Biochemist: The target is a bacterial acyl-CoA thioesterase: MENIVERRIMWGDLDALGIVFYPRYYEWFDGCAHQFFEVIGISHDHLWKAHGIVFGLAETRCRYKRAGRYHQRIKIGTQLEDLRTKTLMLRHTVTRGDNGKTMVIGVEKRVCMDASDIHNLKMATIPEKVYQVLEDALVESTPIEP

The starting minibinder is: DIDELDYYSRMTFSEGFTKIIIPFYSKEIAEEYAKIHKESFEKDGIDPKIEIKEEDGLYIIYTYFKGSPFSFSFN

The two are predicted to dock like this:
Amino acid sequence: MENIVERRIMWGDLDALGIVFYPRYYEWFDGCAHQFFEVIGISHDHLWKAHGIVFGLAETRCRYKRAGRYHQRIKIGTQLEDLRTKTLMLRHTVTRGDNGKTMVIGVEKRVCMDASDIHNLKMATIPEKVYQVLEDALVESTPIEP
Amino acid sequence: DIDELDYYSRMTFSEGFTKIIIPFYSKEIAEEYAKIHKESFEKDGIDPKIEIKEEDGLYIIYTYFKGSPFSFSFN
């Protein structure tokens, strides 16, 4: 399963070199991750209300292959590439909309956290019903290189 | 190609702090990017600690700040 989000690079996304300031990709990937969970039926609102959990971001590794510039349209494809008892890995692939060339590859690690006490988040096992939804969406992929 | 890049970042978020590392082969490129990054983080309302360390023939930009990397969306 792959979810695709389209965006247009805006003036406010750029650094002083006129290319996308790299943490914008982190922000976009976080939004894409939330949308991915929503599309497969386990939005973060559902995870919290029905299961008392969240998937907290622990780490993102990115490889930057091509600069993003003002006015470009991009596609961000999101896939679940790894699923464990307490963790998962999402792959984000940023491509230039007009030519399909890869711009950025990001891999984020998320940890299942018991969010029943927001002031004391603890690592937790992914609930069985949530795990099955994730497993059905899981794809085989090649590990990203940092 | 003018748009071609070839580097990576690793971001970790733990205990309310963000740490980002970005290695470069050139000291001059690392120094240029570190200056640009500091300005861009500050424009987004983030006060980062940025330093460059030489390790194993690489010049690594270390960036540290309190909070999530997503807190700067208010430009």
């Amino acid at each position: 399963m792959e979810n695709i989000v389209e965006r247009r690079i805006m003036w406010g996304d750029l650094d002083a070199l006129g290319i996308v300031f790299y943490p914008r990709y982190y922000e976009w990937f976080d939004g894409c991750a939330h949308q991915f969970f929503e599309v497969i039926g386990i939005s973060h609102d559902h995870l919290w209300k029905a299961h008392g959990i969240v998937f907290g971001l622990a780490e993102t590794r990115c490889r930057y292959k091509r600069a993003g510039r003002y006015h470009q349209r991009i596609k961000i494809g999101t896939q679940l590439e790894d699923l464990r008892t307490k963790t998962l890995m999402l792959r984000h692939t940023v491509t230039r909309g007009d030519n399909g060339k890869t711009m950025v590859i990001g891999v984020e690690k998320r940890v299942c956290m018991d969010a029943s006490d927001i002031h004391n988040l603890k690592m937790a096992t992914i609930p069985e019903k949530v795990y099955q939804v994730l497993e059905d969406a899981l794809v085989e992929s090649t590990p990203i290189e940092p | 190609d003018i748009d071609e890049l070839d580097y990576y970042s690793r971001m970790t978020f733990s205990e309310g702090f963000t740490k980002i590392i970005i290695p470069f082969y050139s000291k001059e490129i690392a120094e240029e990017y570190a200056k640009i990054h500091k300005e861009s983080f500050e424009k987004d309302g983030i006060d980062p600690k940025i330093e460059i360390k030489e390790e194993d023939g690489l010049y690594i930009i270390y960036t540290y700040f309190k909070g999530s990397p997503f807190s700067f969306s208010f430009n």

Structural biologist: All structures and binding outcomes here are computed predictions, not measurements.

Biochemist: The first candidate is Y33R/H37N/S71G. In the binder's helix, Tyr33 rests on target Leu17, and His37 on Phe21 and Tyr22; loop residue Ser71 has no steady partner. Is it a gain or a loss?

Structural biologist: A predicted gain, making it the current lead. Arg33 forms a salt bridge with target Asp15, Asn37 keeps Phe21, and Gly71 stays free. The charge pair may help, though no replacement is tested alone.

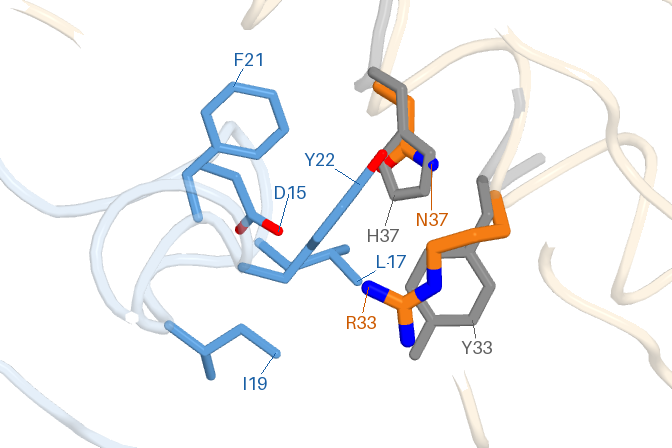
H37N and Y33R near target Asp15, Leu17, Phe21 and Tyr22, with old side chains gray, new ones orange and target residues blue. Here and below, any dashes link polar atoms that lie close in one sampled model; only those that persist from model to model count as bonds in the text.

Biochemist: Binder Asp3 pairs with target Arg69 and Arg96, Met11 lies against Tyr26 and Leu57, and Ile36 against Asp15 and Leu17. Does D3S/M11Q/I36R weaken binding?

Structural biologist: Yes, greatly, in the prediction. Ser3 keeps a backbone hydrogen bond to target Ala67 but no salt bridges, Gln11 loses Leu57, and Arg36 and Arg33 both lose Asp15. Lost charge pairing and nonpolar contact probably add up.

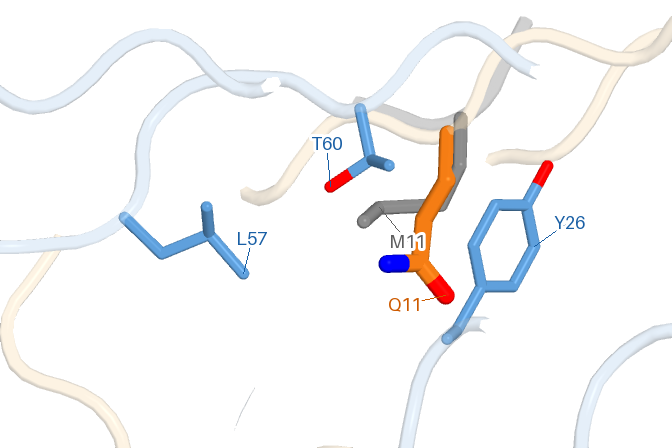
M11Q beside target Tyr26, Leu57 and Thr60.

Biochemist: In the binder's first strand, Ser9 hydrogen-bonds to target Tyr26 and Tyr64, and Phe13 to Ala58's backbone. Loop residue Phe70 covers Tyr26, Glu27, Asp30 and Leu57. Describe S9A/F13Y/F70V.

Structural biologist: Decline, as modelled. The strand's backbone bonds survive, but Ala9 has no hydroxyl for the target's tyrosines, and the smaller Val70 loses Glu27. Either could contribute.

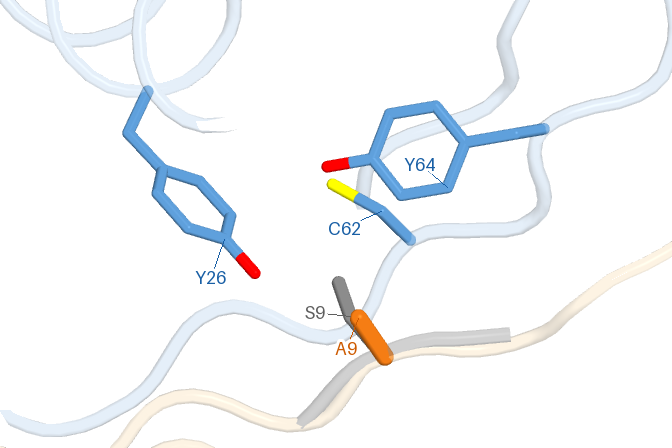
S9A beside target Tyr26, Cys62 and Tyr64.

Biochemist: Binder Arg10 pairs with target Glu59, Arg33 with Asp15, and Met11 touches Tyr26 and Leu57. How does R10Y/M11Q/R33D rank against the current lead?

Structural biologist: The current lead is predicted to bind far more strongly. The candidate cannot be placed reliably, so its contacts are unknown. Removing positive charges that face acidic residues is one possible cause.

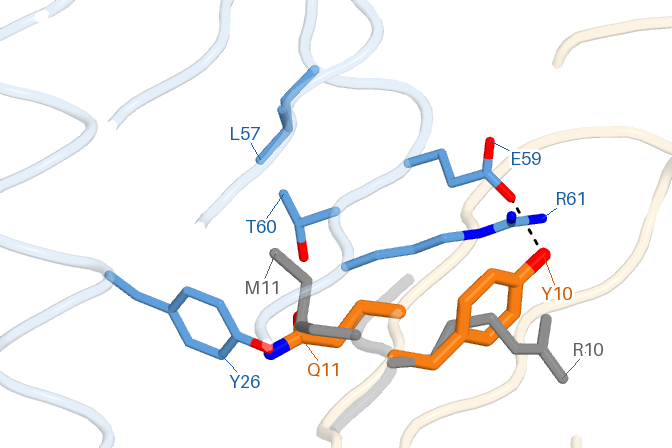
M11Q and R10Y near target Tyr26, Leu57, Glu59 and Arg61.

Biochemist: Binder Asp6 grazes target Tyr64, Glu39 grazes Ala16, and Phe72 has no steady partner. D6E/E39Y/F72M: keep or toss?

Structural biologist: Toss; predicted binding worsens. The new side chains only skim the target, while binder Leu5 loses Tyr64 and Lys65, and Met11 loses Leu57. The cost may come from unsettling those positions.

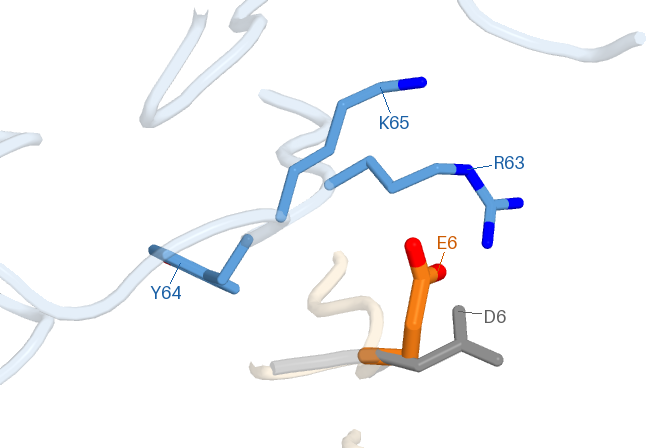
D6E beside target Arg63, Tyr64 and Lys65.

Biochemist: Binder Asp3 pairs with the target's arginines, Leu5 nestles against Ile19 and Tyr64 through Ala67, and Phe41 meets Phe21 and Pro23. Gain, loss or no change from D3L/L5F/F41T?

Structural biologist: A large predicted loss. Leu3 disengages, Phe5 loses target Ile19 and the backbone bond to Lys65, and little Thr41 hardly reaches Phe21. Both the opening loop and the helix seem to loosen.

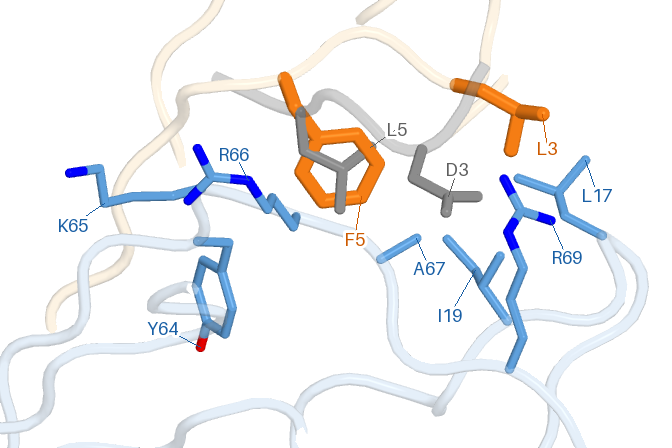
L5F and D3L near target Ile19, Lys65, Ala67 and Arg69.

Biochemist: Binder Arg33 pairs with target Asp15, Phe70 lies across Tyr26, Glu27, Asp30 and Leu57, and Gly71 is free. Is R33M/F70R/G71R a gain or a loss, in your view?

Structural biologist: A predicted gain, and it becomes the current lead. Arg70 keeps those neighbors and pairs with target Asp30, despite nearby Arg110, while Arg71 pairs with Glu27. Met33 only brushes Leu17. Matching this acidic patch plausibly outweighs giving up Asp15.

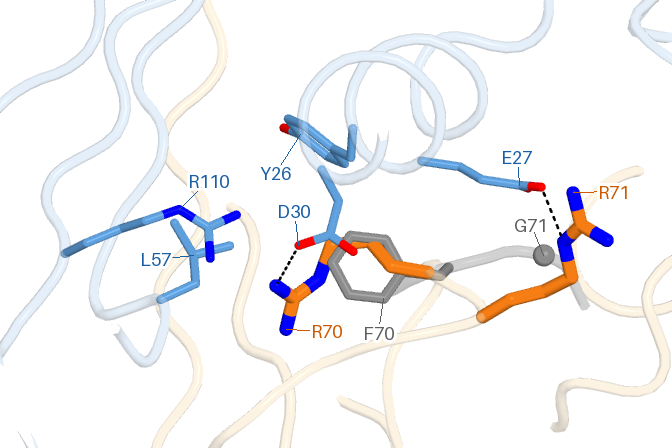
F70R and G71R near target Tyr26, Glu27, Asp30, Leu57 and Arg110.

Biochemist: Binder Leu5 sits against target Ile19 and Tyr64 through Ala67, Tyr8 against Arg61 and Pro146, and Phe74 against His34, His44 and Val54. Does L5Q/Y8L/F74N make binding less effective?

Structural biologist: Yes, far less, by prediction. No dependable binding arrangement emerges, so I can only suspect that polar side chains at 5 and 74 sacrifice useful nonpolar packing.

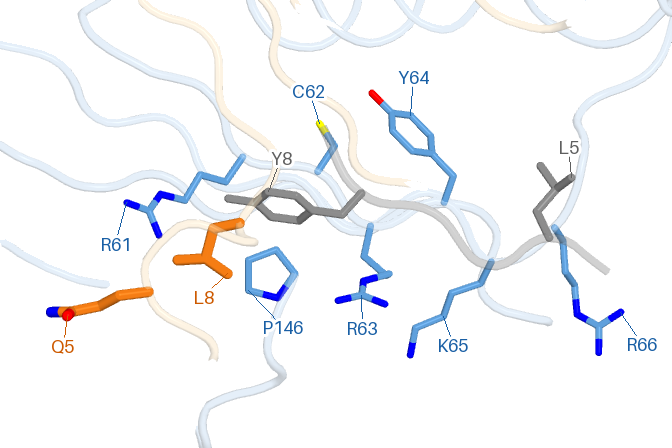
L5Q and Y8L, overlaid on the current lead's pose, near target Arg61, Tyr64, Lys65 and Pro146.

Biochemist: Binder Ser9 bonds to target Tyr26 and Tyr64, while Arg70 and Arg71 pair with Asp30 and Glu27. What is your short verdict on S9V/R70L/R71K?

Structural biologist: Steep predicted decline. Val9 touches target Tyr22 and Tyr64 but lacks the hydroxyl. Leu70 cannot pair with Asp30, and Lys71 touches Glu27 without a salt bridge, close to positive Arg24. Added nonpolar contact apparently cannot replace these polar interactions.

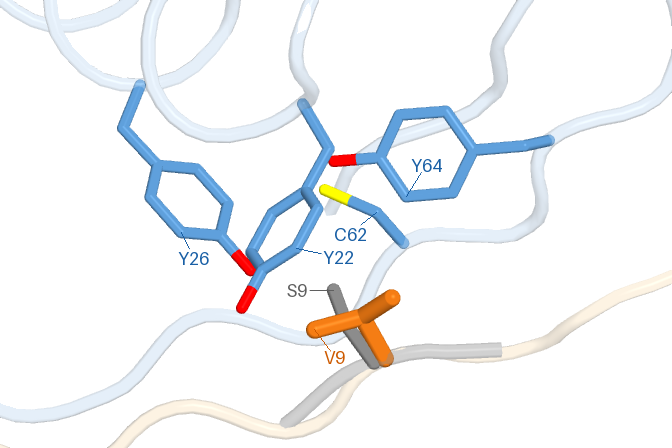
S9V among target Tyr22, Tyr26, Cys62 and Tyr64.

Biochemist: Binder Asp3 engages target Ala67, Arg69 and Arg96, Leu5 lies along Tyr64 through Ala67, and Ser40 touches Phe21. Which binds more strongly, D3Q/L5F/S40L or the current lead?

Structural biologist: The current lead, by a wide computed margin. Neutral Gln3 merely grazes target Lys65, and Phe5 loses packing from Tyr64 through Arg66, although Leu40 adds Asp15. Charge at 3 and shape at 5 may both matter.

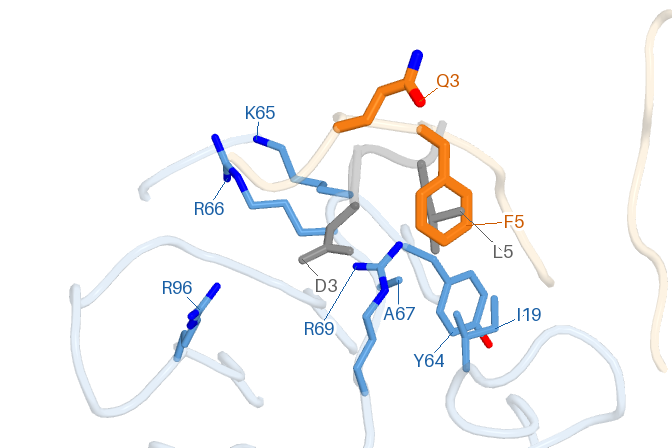
L5F and D3Q near target Ile19, Lys65, Ala67, Arg69 and Arg96.

Biochemist: Binder Ile2 brushes target Arg69, Tyr7 lies on Tyr64, and Arg70 spans Tyr26, Glu27, Asp30 and Leu57. Keep or toss I2N/Y7F/R70A?

Structural biologist: Either; predicted binding is about the same, so the current lead stays. Asn2 remains peripheral, and Ala70 touches only target Asp30. Phe7 adds Tyr22 and Met11 regains Leu57, perhaps compensating. Arg70's salt bridge looks dispensable here.

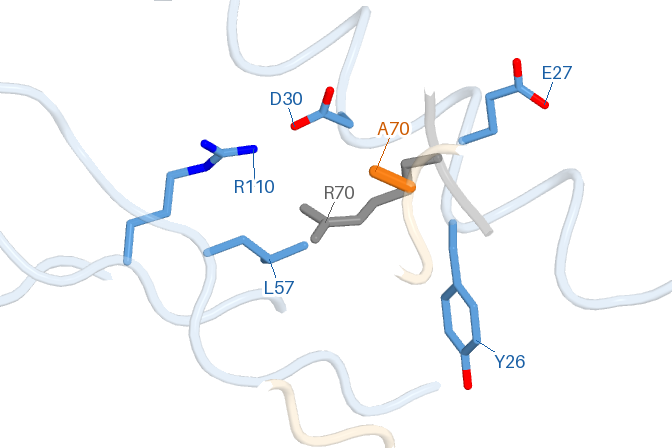
R70A near target Tyr26, Glu27, Asp30, Leu57 and Arg110.

Biochemist: Take those same binder residues, with Ile2 by target Arg69, Tyr7 on Tyr64 and Arg70 paired with Asp30. Gain, loss or no change from I2E/Y7E/R70L?

Structural biologist: A large predicted loss, with no trustworthy pose to inspect. Since the previous candidate tolerates changes at these positions, side-chain identity probably matters: glutamate at 7, for instance, offers target Tyr64 no ring.

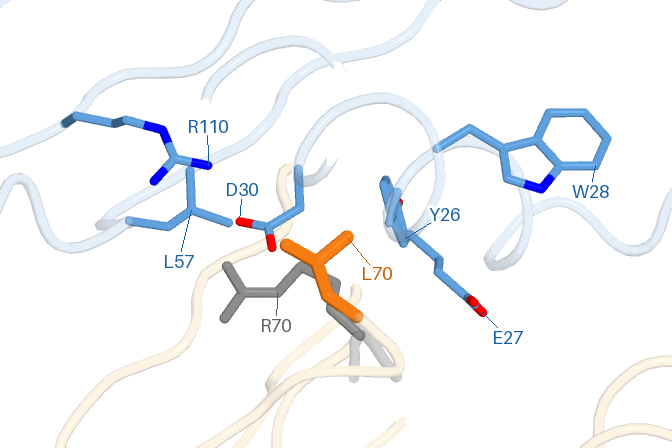
R70L, overlaid on the current lead's pose, near target Tyr26, Glu27, Asp30 and Leu57.

Biochemist: Binder Arg10 pairs with target Glu59 beside Arg61, Phe41 meets Phe21 and Pro23, and Arg70 pairs with Asp30. Would you call R10V/F41W/R70P a gain or a loss?

Structural biologist: A predicted loss. Val10 keeps its neighbors without the salt bridge, Trp41 packs as before, and Pro70 only skims target Glu27. Binder Tyr8 also loses Arg61 and Pro146. The missing charges or a proline-constrained loop could be responsible.

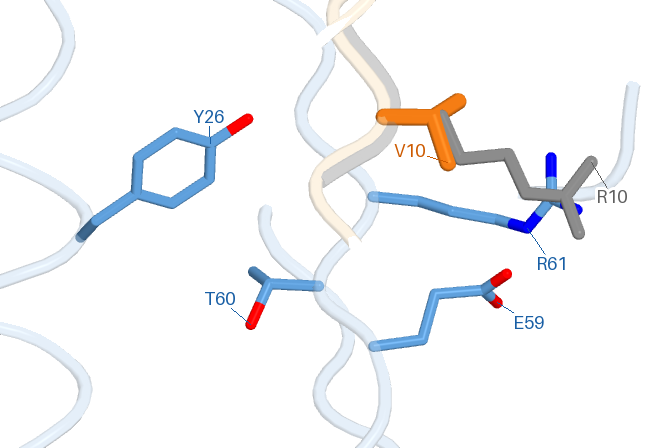
R10V near target Glu59, Thr60 and Arg61.

Biochemist: Binder Leu5 packs against target Ile19 and Tyr64 through Ala67, Tyr8 meets Arg61 and Pro146, and Phe72 is free. Does L5Y/Y8R/F72L weaken binding?

Structural biologist: Yes, as modelled. Tyr5 just grazes target Tyr64 and Lys65, and Asp3 loses Arg96. Arg8 bonds to Pro146's backbone but approaches positive Arg63; Leu72 stays free. A ring may fit position 5 poorly.

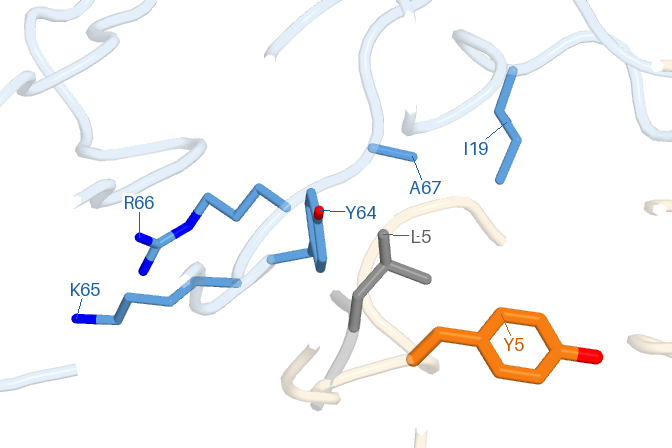
L5Y near target Ile19 and Tyr64 through Ala67.

Biochemist: Binder Asp3 pairs with target Arg69 and Arg96, Leu5 bonds to Lys65's backbone, and second-strand Ile22 touches target Tyr22. A verdict on D3M/L5Y/I22M?

Structural biologist: Decline, by prediction. Met3 disengages, Tyr5 retains only target Ile19 and Ala67, and Met22 preserves its contact. Again, an uncharged 3 and bulky 5 seem to loosen the loop.

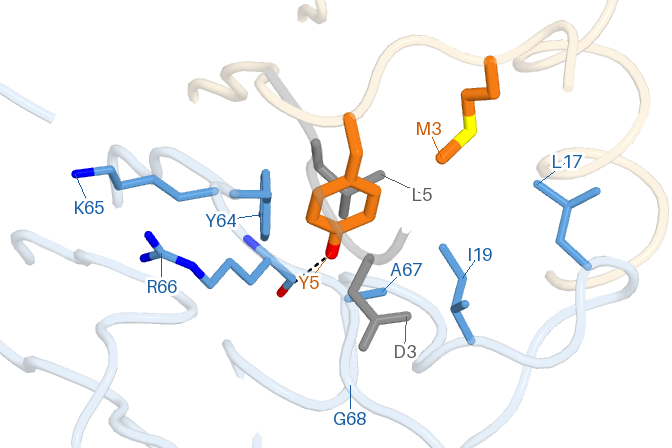
L5Y and D3M near target Ile19, Lys65 and Ala67.

Biochemist: In the current lead, Asp6 pairs with target Arg63, Ser40 touches Phe21, and Phe74 meets His34, His44 and Val54. How does D6N/S40V/F74L rank?

Structural biologist: Far below it in predicted binding. Asn6 trades the salt bridge for a backbone bond to target Tyr64, and Val40 adds Asp15. Leu74 has no steady contact, and Arg70 loses Tyr26 and Leu57, suggesting the ring helps anchor the binder's tail.

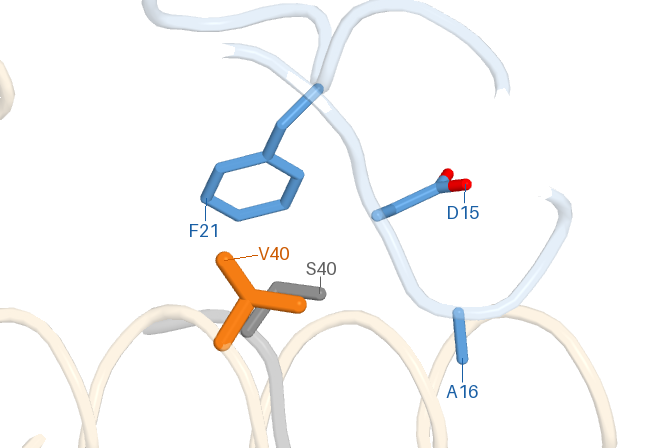
S40V near target Asp15, Ala16 and Phe21.

Biochemist: Binder Glu4 skims target Lys65 and Arg66, Arg10 pairs with Glu59, and Ile36 touches Asp15 and Leu17. E4Q/R10M/I36F: keep or toss?

Structural biologist: Toss; modelled binding worsens. Gln4 changes little, Phe36 exchanges target Asp15 for Ala16, and Met10 packs without a salt bridge. As with valine there, the missing charge is a suspect, though Arg70 also loses packing.

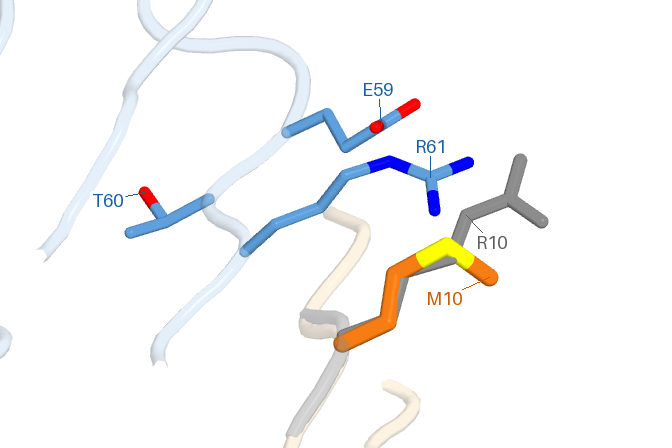
R10M beside target Glu59, Thr60 and Arg61.

Biochemist: Binder Asp6 and Asp44 pair with target Arg63 and Arg24, respectively, and Ile22 touches target Tyr22. Gain, loss or no change from D6L/I22Y/D44L?

Structural biologist: A large predicted loss. Leu44 reaches target Phe21 and the binder's new tyrosine adds Tyr64, but neither leucine can form a salt bridge. Asp3 also loses Ala67 and Arg96. This arginine-rich surface seems to prefer acidic partners.

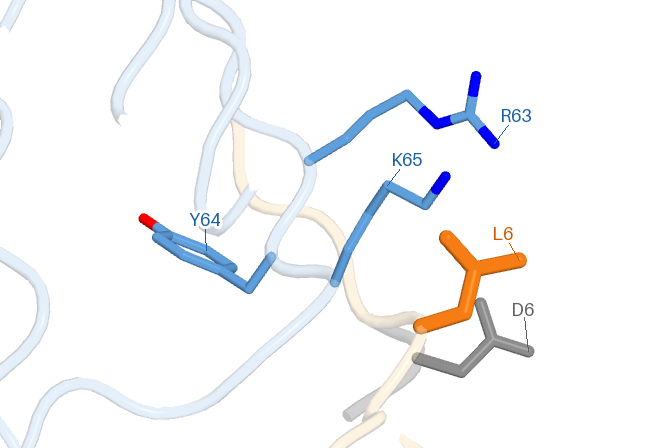
D6L beside target Arg63, Tyr64 and Lys65.

Biochemist: Binder Glu15 has no steady partner, Asn37 touches target Phe21, and Arg70 pairs with Asp30. Is E15P/N37H/R70F a gain or a loss?

Structural biologist: A large predicted loss. His37 regains target Tyr22, Phe70 packs without the salt bridge, and Pro15 stays free. With new contacts elsewhere too, the interface doesn't explain so large a drop. Proline might strain the binder's loop.

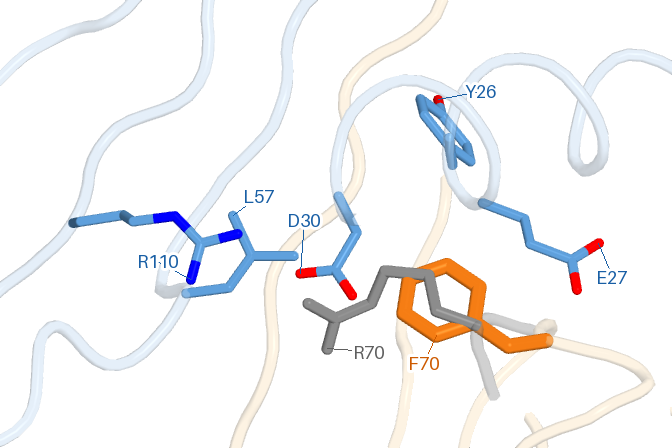
R70F near target Tyr26, Glu27, Asp30, Leu57 and Arg110.

Biochemist: Which design is best overall?

Structural biologist: The current lead, carrying Y33M/H37N/F70R/S71R, is predicted to bind far better than the start: DIDELDYYSRMTFSEGFTKIIIPFYSKEIAEEMAKINKESFEKDGIDPKIEIKEEDGLYIIYTYFKGSPRRFSFN

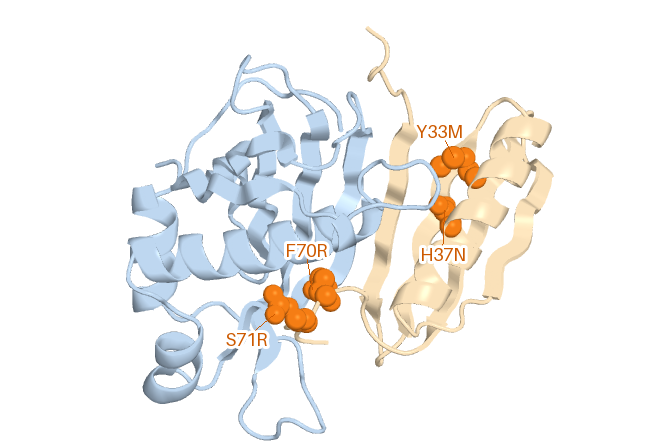
The final complex, with the target pale blue, the binder pale orange and side chains that differ from the start as orange spheres.

Biochemist: What does this target want from a binder?

Structural biologist: The predictions favor a strand, binder residues 7 to 13, hydrogen-bonded along the target's backbone from Ala58 to Tyr64. It carries a ring at 7, a small hydroxyl at 9 for target Tyr26 and Tyr64, arginine at 10 for Glu59, and nonpolar methionine at 11. Before it, leucine at 5 fits against target Ile19 and Tyr64 through Ala67.

They also favor complementary charges: aspartates at binder positions 3, 6 and 44 facing target arginines, and arginine at 71 facing Glu27. Arginine at 70 suits Asp30, although one candidate with alanine holds level. Ile36 and Phe41 cover the target's Leu17 and Phe21 region, and Phe74 reaches His34, His44 and Val54.

The predictions disfavor rings or glutamine at binder position 5, losing the hydroxyl at 9 or the ring at 74, and neutralizing 3, 6 or 10. Because replacements always come in groups, each single-position preference remains an inference.